# Designing a Minibinder Against a Bacterial Formyltransferase, Mutation by Mutation

The target is phosphoribosylglycinamide formyltransferase from Bacteria, an enzyme of purine biosynthesis. The sequence used here may be one domain of it.

Target sequence: MTHRLAIILSGRGSNFEAIADAVARGEIPDTEIVAVISDVPSAPGLASARARGLPAHAVDRGAFANRRAHEEEVLQILAASGPDLICLAGYMRVLSPEFVGKFRGRILNVHPSLLPKYPGLESQRRALEAGETESGCTVHVVDQGTDTGPVVLQVRVPILPGDTPELLSGRILRREHEAYPEAIRRFLAAGRP

The site combines several kinds of surface. Target helices contribute R61, R67, H70 and P97, and a strand contributes H111. Loops supply the rest: F64, A65 and N66; Y91, M92, R93 and V94; G120 and L121; and Q144, T146 and D147. So a binder meets three arginines, one acid at D147, and nonpolar patches around M92, V94, P97 and L121.

The binder is a 63-residue helical minibinder.

Starting binder sequence: SMEYTSENKEQLKSFFRKLAKDNPELLKQLLEAVEADASEAEIAKYLTPEEREKFAEKFWEIT

The two are predicted to dock like this:
């Protein structure tokens, strides 16, 4: 009945904050955040999680001899927390194929473009340079490819005269904060986990 | 985004010159990403699954 979310982030995690707010307001029904994990102990997103009374876990990269050992600790926290869905909110590490396989179909990410357009870096700058009249963001399932998993929700954002990459990025980010919680709601309502 | 030391950047660039020696367009994108302090996850978006795993291991060693 109750859906269990885990959040993985490396920085501020403004999308995590948007998700947490939506859960607290009941906008994602029958849902709780059971873990907020960061590879950066000083990540502002962890401080935000603690301030909200949410379980926060620092998995300091520097405490581990290698990538595998670090990822195993993240996996142990996830196993103990029992999430149905993992939401990436600015996680800066590559998830291994083993990790993705263990949570196949249960990892979401948001990308600041209208995928399949402009995967990868500098999506906003590339859209502006190409003369696009709109951009947006895409919430998608993470699979073994690059920005290639199934789309859950896509939101369009206008490109305005005089936009810089910075102005466009900010406009897209504000819509991400609306899109990600709604994508989670739709994903869970579809009964996928 | 991450902030790499100059030494980290040079080690990453050296790795990418070897990885993408037969693909000038990819190499250009990777070198630009390093200069922009792109994260491991962001850089990985340009890579095949096999390349991604090699990069992730090397990135760990360098940083």
């Amino acid at each position: 009945m109750t859906h269990r979310l885990a959040i993985i982030l490396s920085g501020r995690g403004s999308n995590f904050e948007a998700i947490a707010d939506a859960v607290a307001r009941g906008e994602i029904p029958d849902t709780e955040i059971v873990a907020v994990i960061s590879d950066v102990p000083s990540a502002p997103g962890l401080a935000s999680a603690r301030a909200r009374g949410l379980p926060a876990h620092a998995v300091d990269r520097g405490a581990f001899a290698n990538r595998r050992a670090h990822e195993e600790e993240v996996l142990q926290i996830l196993a103990a927390s029992g999430p149905d869905l993992i939401c990436l909110a600015g996680y800066m590490r590559v998830l291994s194929p083993e990790f993705v396989g263990k949570f196949r179909g249960r990892i979401l990410n948001v990308h600041p473009s209208l995928l399949p357009k402009y995967p990868g870096l500098e999506s906003q700058r590339r859209a502006l340079e190409a003369g696009e009249t709109e951009s947006g963001c895409t919430v998608h399932v993470v699979d073994q490819g690059t920005d290639t998993g199934p789309v859950v929700l896509q939101v369009r954002v206008p490109i305005l005269p005089g936009d810089t990459p910075e102005l466009l990025s900010g406009r897209i980010l504000r819509r991400e904060h609306e899109a990600y919680p709604e994508a989670i709601r739709r994903f869970l309502a579809a009964g996928r986990p | 985004s991450m902030e790499y030391t100059s030494e980290n950047k040079e080690q990453l660039k050296s790795f990418f010159r070897k990885l993408a020696k037969d693909n000038p367009e990819l190499l250009k994108q990777l070198l630009e990403a390093v200069e922009a302090d792109a994260s491991e996850a962001e850089i990985a978006k340009y890579l095949t699954p096999e390349e991604r795993e090699k990069f992730a291991e090397k990135f760990w060693e360098i940083t």

Most of its contacts come from helices 3 and 4. On helix 3, E40 pairs with target R93, K45 pairs with target D147, and Y46 rests against target L121. On helix 4, R52 reaches target Q144 and T146, E53 and E57 both pair with target R67, and W60 lies among target R61, F64, N66, R67 and H70.

All structures and outcomes below are computed by a prediction model, and none has been measured in an experiment. Each mutant is compared with the best design so far, which at first is the starting design.

## A44Q

A44Q, as modelled. Verdict: a large predicted loss. A44 sits on binder helix 3 and makes only light contact with target V94 and T146. With glutamine there, the model no longer places the binder confidently, so no new contacts can be read. Glutamine is longer and more polar than alanine, and a likely reason is that this close-set position has no room for it. The starting design remains the best so far.

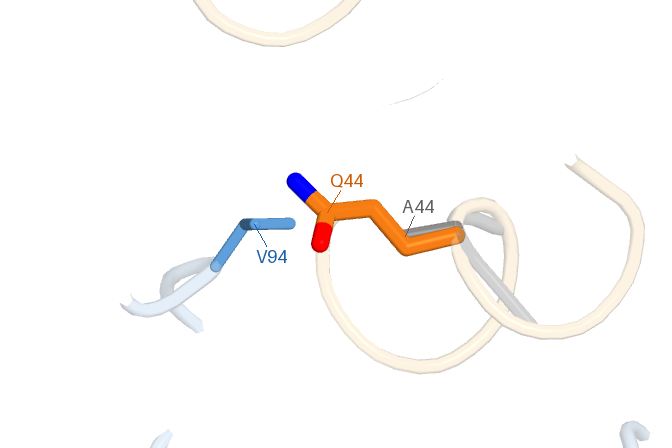
A44Q on the binder, laid onto the earlier design's pose, with the old side chain in gray, the new one in orange and target V94 in blue. Here and below, any dashes link polar atoms that lie close in one sampled model; the text counts only contacts that most of the models share.

## A44I + Y46H

Status of A44I + Y46H: predicted affinity is greatly diminished versus the best design so far. Both residues are on binder helix 3. A44 lightly touches target V94 and T146, while Y46 packs against target L121. The mutant has no reliable predicted placement. Isoleucine is bulky like glutamine but nonpolar, so size may be the shared problem at 44. Still, Y46H changes at the same time, and the loss cannot be assigned to either mutation. The starting design stands.

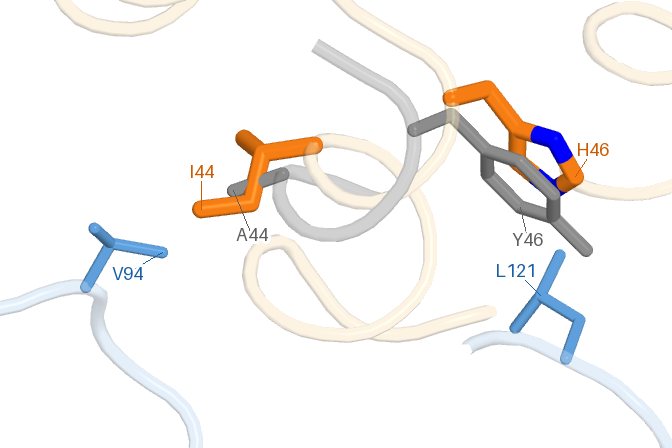
A44I and Y46H on the binder, with target V94 and L121.

## E53Q + E57R

Bearing the E53Q + E57R substitutions, the binder is predicted to bind the target far less strongly. In the best design so far, both glutamates on binder helix 4 form salt bridges with target R67, and E53 also packs against target P97. Glutamine is neutral and arginine is positive, so the mutant offers target R67 no negative partner at either position. That probably contributes to the loss of a confident pose, though the pair does not show which mutation matters more. Neither is carried forward.

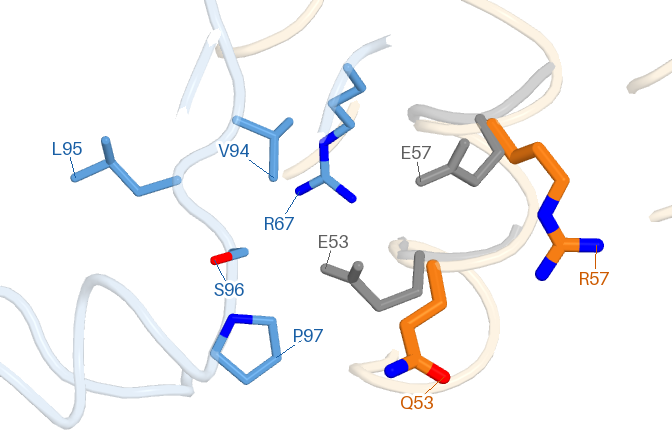
E53Q and E57R on the binder, laid onto the earlier design's pose, with target R67, V94, L95, S96 and P97.

## A44G

Under A44G, the interface with the target is predicted to become stronger. The change removes a methyl group from binder helix 3. Before and after, residue 44 makes the same light contact with target V94 and T146, so the contacts do not explain the gain. The smallest side chain may simply suit a tight spot, which agrees with the poor results for glutamine and, less cleanly, isoleucine. A44G is carried forward, and the best design so far now has glycine at 44.

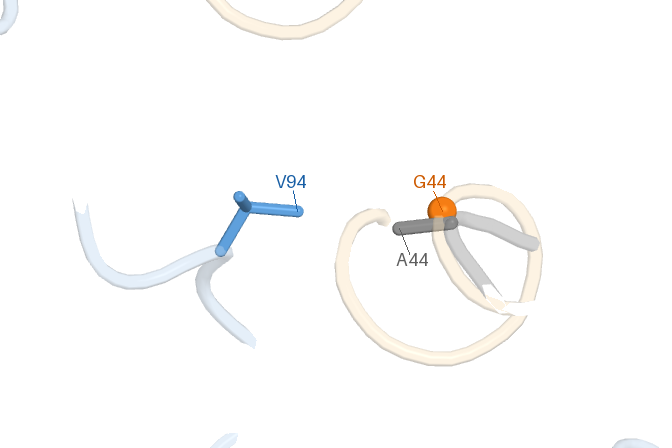
A44G on the binder, with target V94.

## P49R + E53Q

P49R + E53Q: a much worse binder, by prediction. Both positions are on binder helix 4. P49 packs against target Q144, and E53 pairs with target R67 while also touching target P97. The mutant has no trustworthy pose. Neutral glutamine cannot keep the salt bridge to target R67, a plausible part of the loss, but P49R arrives with it and the two are not separated. The A44G design remains the best so far.

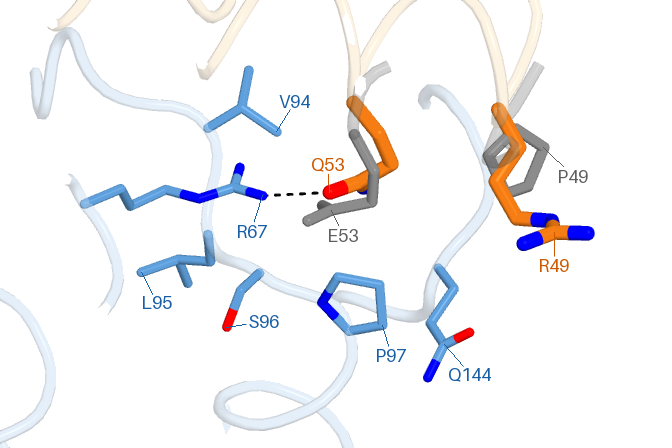
P49R and E53Q on the binder, with target R67, V94, L95, S96, P97 and Q144.

## A33V + E53L

A33V + E53L, as modelled. Verdict: a large predicted loss. A33, on binder helix 2, only grazes target L121. E53, on helix 4, holds the salt bridge to target R67 and the contact with target P97. Again the model cannot settle on a pose. Leucine could in principle suit the nonpolar proline, but it has no charge to offer the arginine, which may be the costlier change. A33V could also play a part. The A44G design is kept.

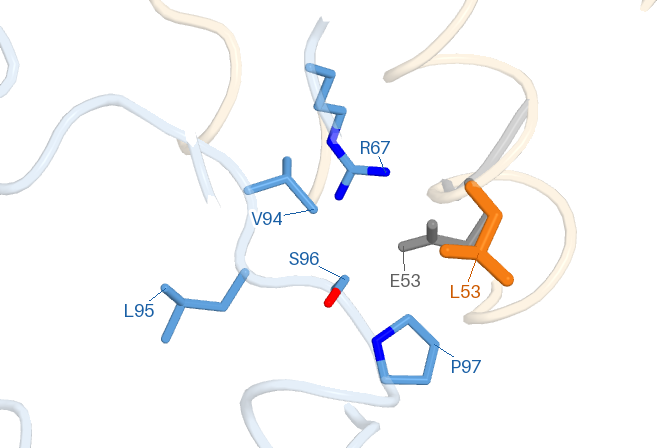
E53L on the binder, laid onto the earlier design's pose, with target R67, V94, L95, S96 and P97.

## P49L

Status of P49L: predicted affinity is retained from the best design so far. This mutation stands alone, on binder helix 4. Proline packs against target Q144, whereas leucine packs against target P97 instead. One nonpolar contact replaces another, which may be why the prediction hardly moves. The position seems to accept a different nonpolar side chain, but with no improvement P49L is not carried forward.

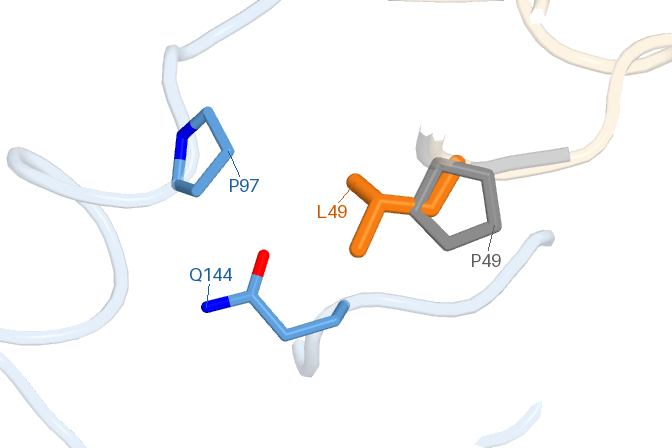
P49L on the binder, with target P97 and Q144.

## Y46F + R52Q

Bearing the Y46F + R52Q substitutions, the binder is predicted to bind the target with essentially unchanged strength. Phenylalanine at 46 on helix 3 still packs against target L121, as tyrosine does, so the aromatic ring appears to be enough for that contact. At 52 on helix 4 more is lost. The arginine packs against target V94, and its side chain hydrogen-bonds to the backbone of Q144 and to T146; glutamine leaves only light contact with all three. The contacts do not explain why this costs so little, and one mutation may be masking the other. Neither is kept.

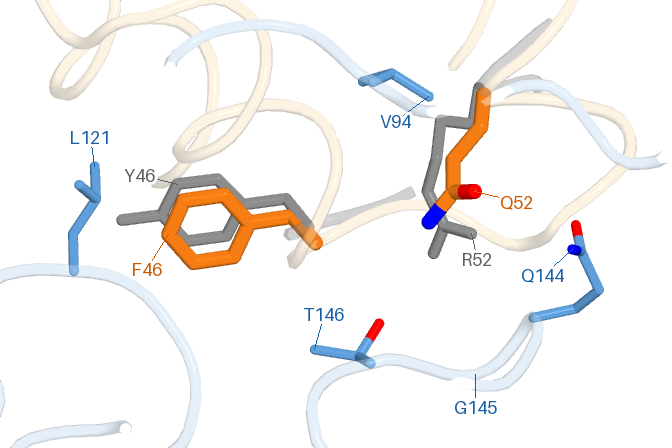
Y46F and R52Q on the binder, with target V94, L121, Q144, G145 and T146.

## A41Q + E53A

Under A41Q + E53A, the interface with the target is predicted to become much weaker. A41, on binder helix 3, packs against target M92 and R93, and its backbone hydrogen-bonds to the backbone of M92. E53, on helix 4, has its salt bridge to target R67 and its contact with target P97. No dependable pose survives the double change. Alanine removes the negative charge facing R67, while glutamine adds bulk where the binder lies close to M92. Either could be responsible, and the A44G design remains the best so far.

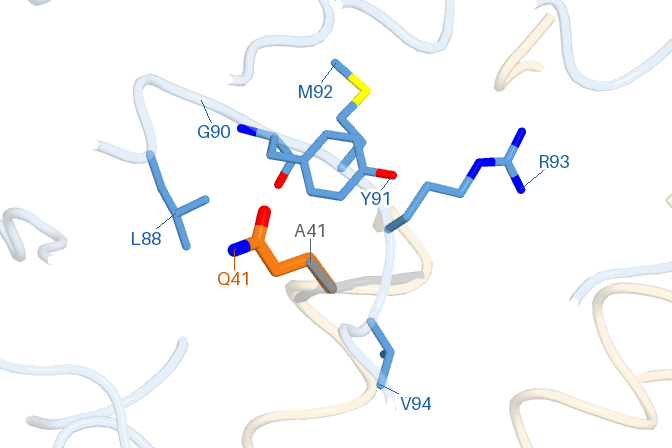
A41Q on the binder, laid onto the earlier design's pose, with target L88, G90, Y91, M92, R93 and V94.

## E57L

E57L: a much worse binder, by prediction. Here a single mutation acts alone on binder helix 4. E57 packs against target R67 and forms a salt bridge with it. Leucine is of similar size but uncharged, so the lost charge pairing is a reasonable explanation for the lack of a confident pose. The glutamate stays.

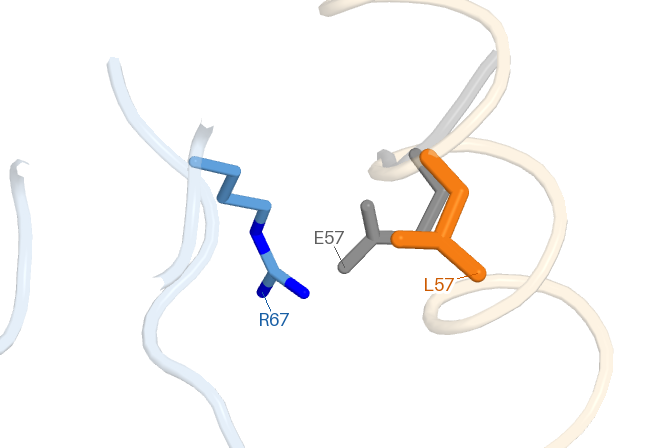
E57L on the binder, laid onto the earlier design's pose, with target R67.

## Y46I + R52H

Y46I + R52H, as modelled. Verdict: a predicted loss, though not a collapse. Isoleucine at 46 still packs against target L121. Histidine at 52 still packs against target V94 but loses the hydrogen bonds to target Q144 and T146. Elsewhere, K45 loses its salt bridge with target D147, and A56 and E57 lose their packing against target R67. The shorter histidine probably cannot replace arginine's reach, but the two mutations are not separated. Neither is carried forward.

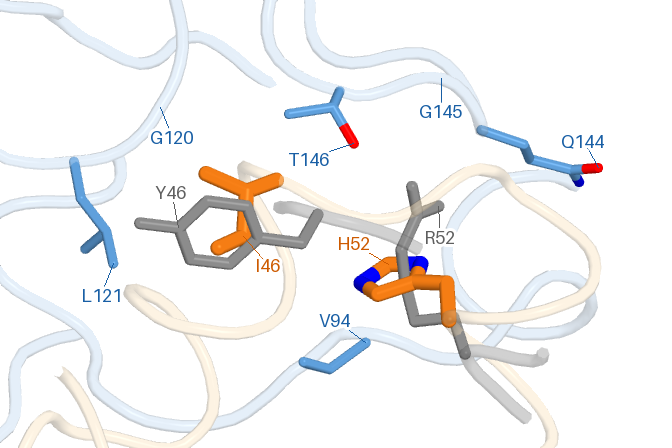
Y46I and R52H on the binder, with target V94, G120, L121, Q144, G145 and T146.

## M2E + A56V

Status of M2E + A56V: predicted affinity is improved over the best design so far. Residue 2, in the N-terminal loop, has no steady target contact either way. On helix 4, valine at 56 packs against target R67 and V94, just as alanine does. Some contacts even disappear: E57 no longer packs against or pairs with target R67, and the backbone of T63 no longer hydrogen-bonds to target R61. Valine's larger nonpolar side chain may fill its place better, but the contact list does not show this, and M2E may share the credit. Both mutations are carried forward.

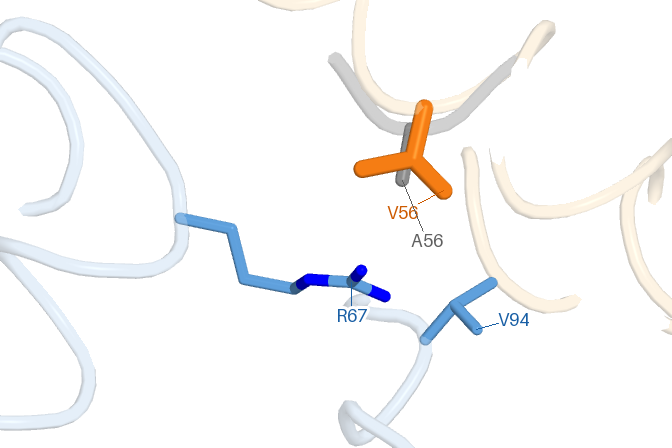
A56V on the binder, with target R67 and V94.

## E3G + E53W

Bearing the E3G + E53W substitutions, the binder is predicted to bind the target far less strongly. In the best design so far, E3 in the N-terminal loop forms a salt bridge with target R93, and E53 on helix 4 forms one with target R67 while packing against target P97. Glycine and tryptophan are both uncharged, so both pairings would be lost, which fits the missing confident pose. Which loss weighs more is unknown. The design with G44, E2 and V56 remains the best so far.

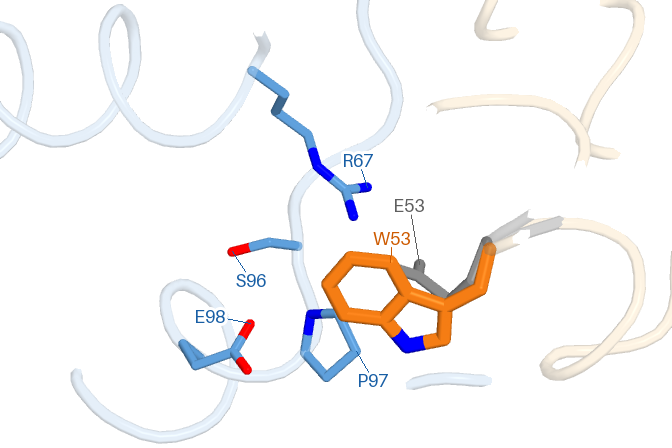
E53W on the binder, laid onto the earlier design's pose, with target R67, S96, P97 and E98.

## E40K + E42K

Under E40K + E42K, the interface with the target is predicted to become much weaker. Both are charge reversals on binder helix 3. E40 packs against target R93 and V94, pairs with R93, and uses its side chain to hydrogen-bond to the backbone of V94. E42 packs against target L121. Lysine at 40 would set positive charge against positive R93, a likely source of trouble, although E42K is not tested apart from it. The pose is no longer reliable, and both glutamates stay.

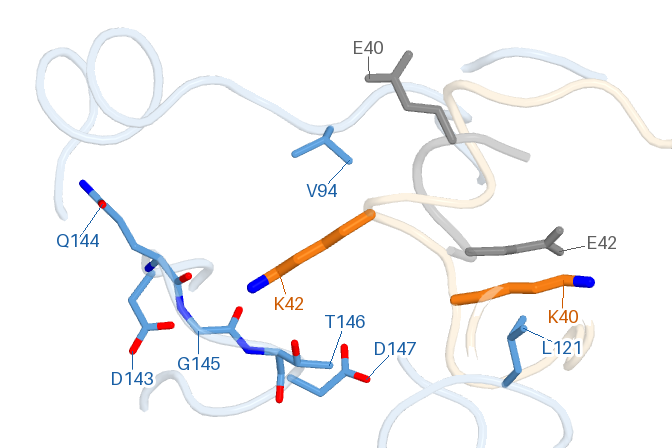
E40K and E42K on the binder, laid onto the earlier design's pose, with target V94, L121, D143, Q144, G145, T146 and D147.

## S14A + F59H

S14A + F59H: a better binder, by prediction. S14, on helix 1, has no steady target contact before or after. F59, on helix 4, lightly touches target R61 and R93, whereas histidine hydrogen-bonds to R61. In the N-terminal loop, the salt bridge to target R93 passes from E3 to E2. The polar histidine may suit an arginine better than phenylalanine does, but S14A comes along and its share is unknown. Both mutations are carried forward.

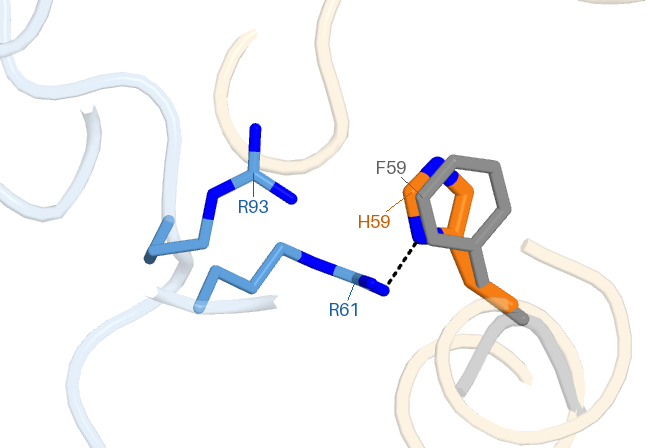
F59H on the binder, with target R61 and R93.

## K45E + W60H

K45E + W60H, as modelled. Verdict: a large predicted loss. K45, on helix 3, packs against target G120 and T146 and forms a salt bridge with target D147. W60, on helix 4, packs against target R61, N66, R67 and H70. Glutamate at 45 would put like charges together at D147, and histidine is a smaller ring than tryptophan. Either change could undo the confident pose, and the pair does not tell them apart. The best design so far keeps both original residues.

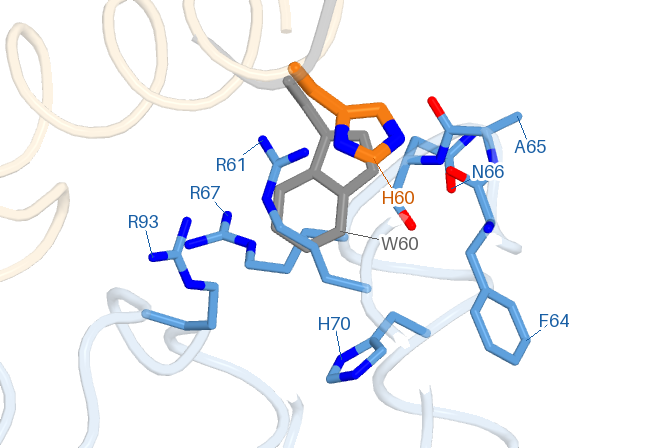
W60H on the binder, laid onto the earlier design's pose, with target R61, F64, A65, N66, R67, H70 and R93.

## E40I + H59W

Status of E40I + H59W: predicted affinity is greatly diminished versus the best design so far. E40 pairs with target R93, packs against R93 and V94, hydrogen-bonds to the backbone of V94 through its side chain, and shares a backbone-to-backbone hydrogen bond with target M92. H59 hydrogen-bonds to target R61. Isoleucine cannot supply the charge that R93 meets at 40, a probable factor, but H59W is changed too. No confident pose results, and neither mutation is kept.

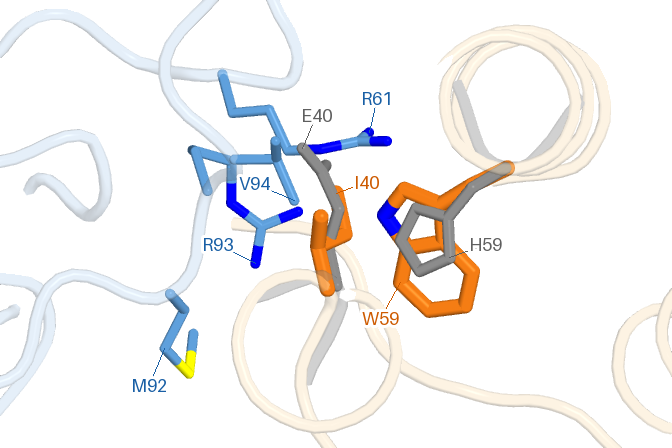
E40I and H59W on the binder, laid onto the earlier design's pose, with target R61, M92, R93 and V94.

## The Best Design Overall

The best design overall carries M2E, S14A, A44G, A56V and F59H. It is predicted to bind far more strongly than the starting design, with a confidently modelled interface.

Final binder sequence: SEEYTSENKEQLKAFFRKLAKDNPELLKQLLEAVEADASEAEIGKYLTPEEREKFVEKHWEIT

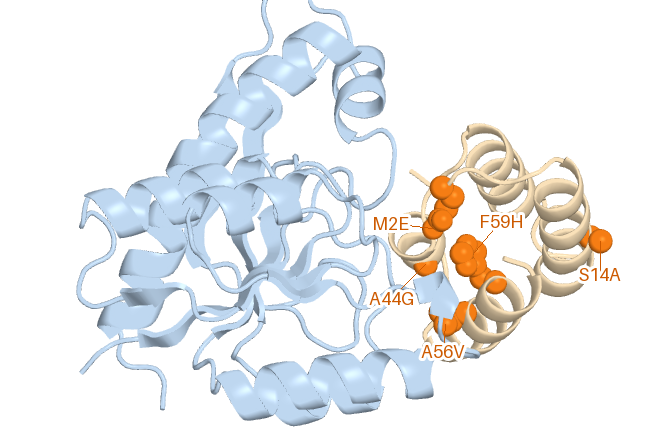
The whole final complex, with the target in pale blue, the binder in pale orange, and the side chains that differ from the start as orange spheres.

## What This Target Wants from a Binder

The predictions favor acids facing the target's arginines. Glutamate at 53 pairs with target R67, and every mutant that replaces it, with glutamine, leucine, alanine or tryptophan, is predicted to be far worse. Each of those mutants carries a second mutation, so the pattern is strong but not isolated. Glutamate at 40 pairs with target R93, and both lysine and isoleucine fare badly there, again in company. Glutamate at 57 is also best kept, since leucine alone brings a large predicted loss. Its exact role is less clear, because the later designs improve even though its contacts with R67 are gone.

Near target D147, a positive side chain at 45 makes chemical sense, and the one mutant with an acid there does poorly, though W60H accompanies it. The same mutant hints that the broad aromatic ring at 60 is worth keeping.

Position 44 favors the smallest side chain: glycine helps on its own, and glutamine alone is very costly. Position 46 needs a nonpolar surface against target L121, with an aromatic ring the safer choice. Arginine at 52 makes good contacts but tolerates glutamine when paired with Y46F. Position 49 accepts leucine. Valine at 56 and histidine at 59 belong to improved designs, but their partner mutations may share the credit.

What the predictions advise against is bulk at 44, and removing or reversing charge where the binder meets R67, R93 or D147.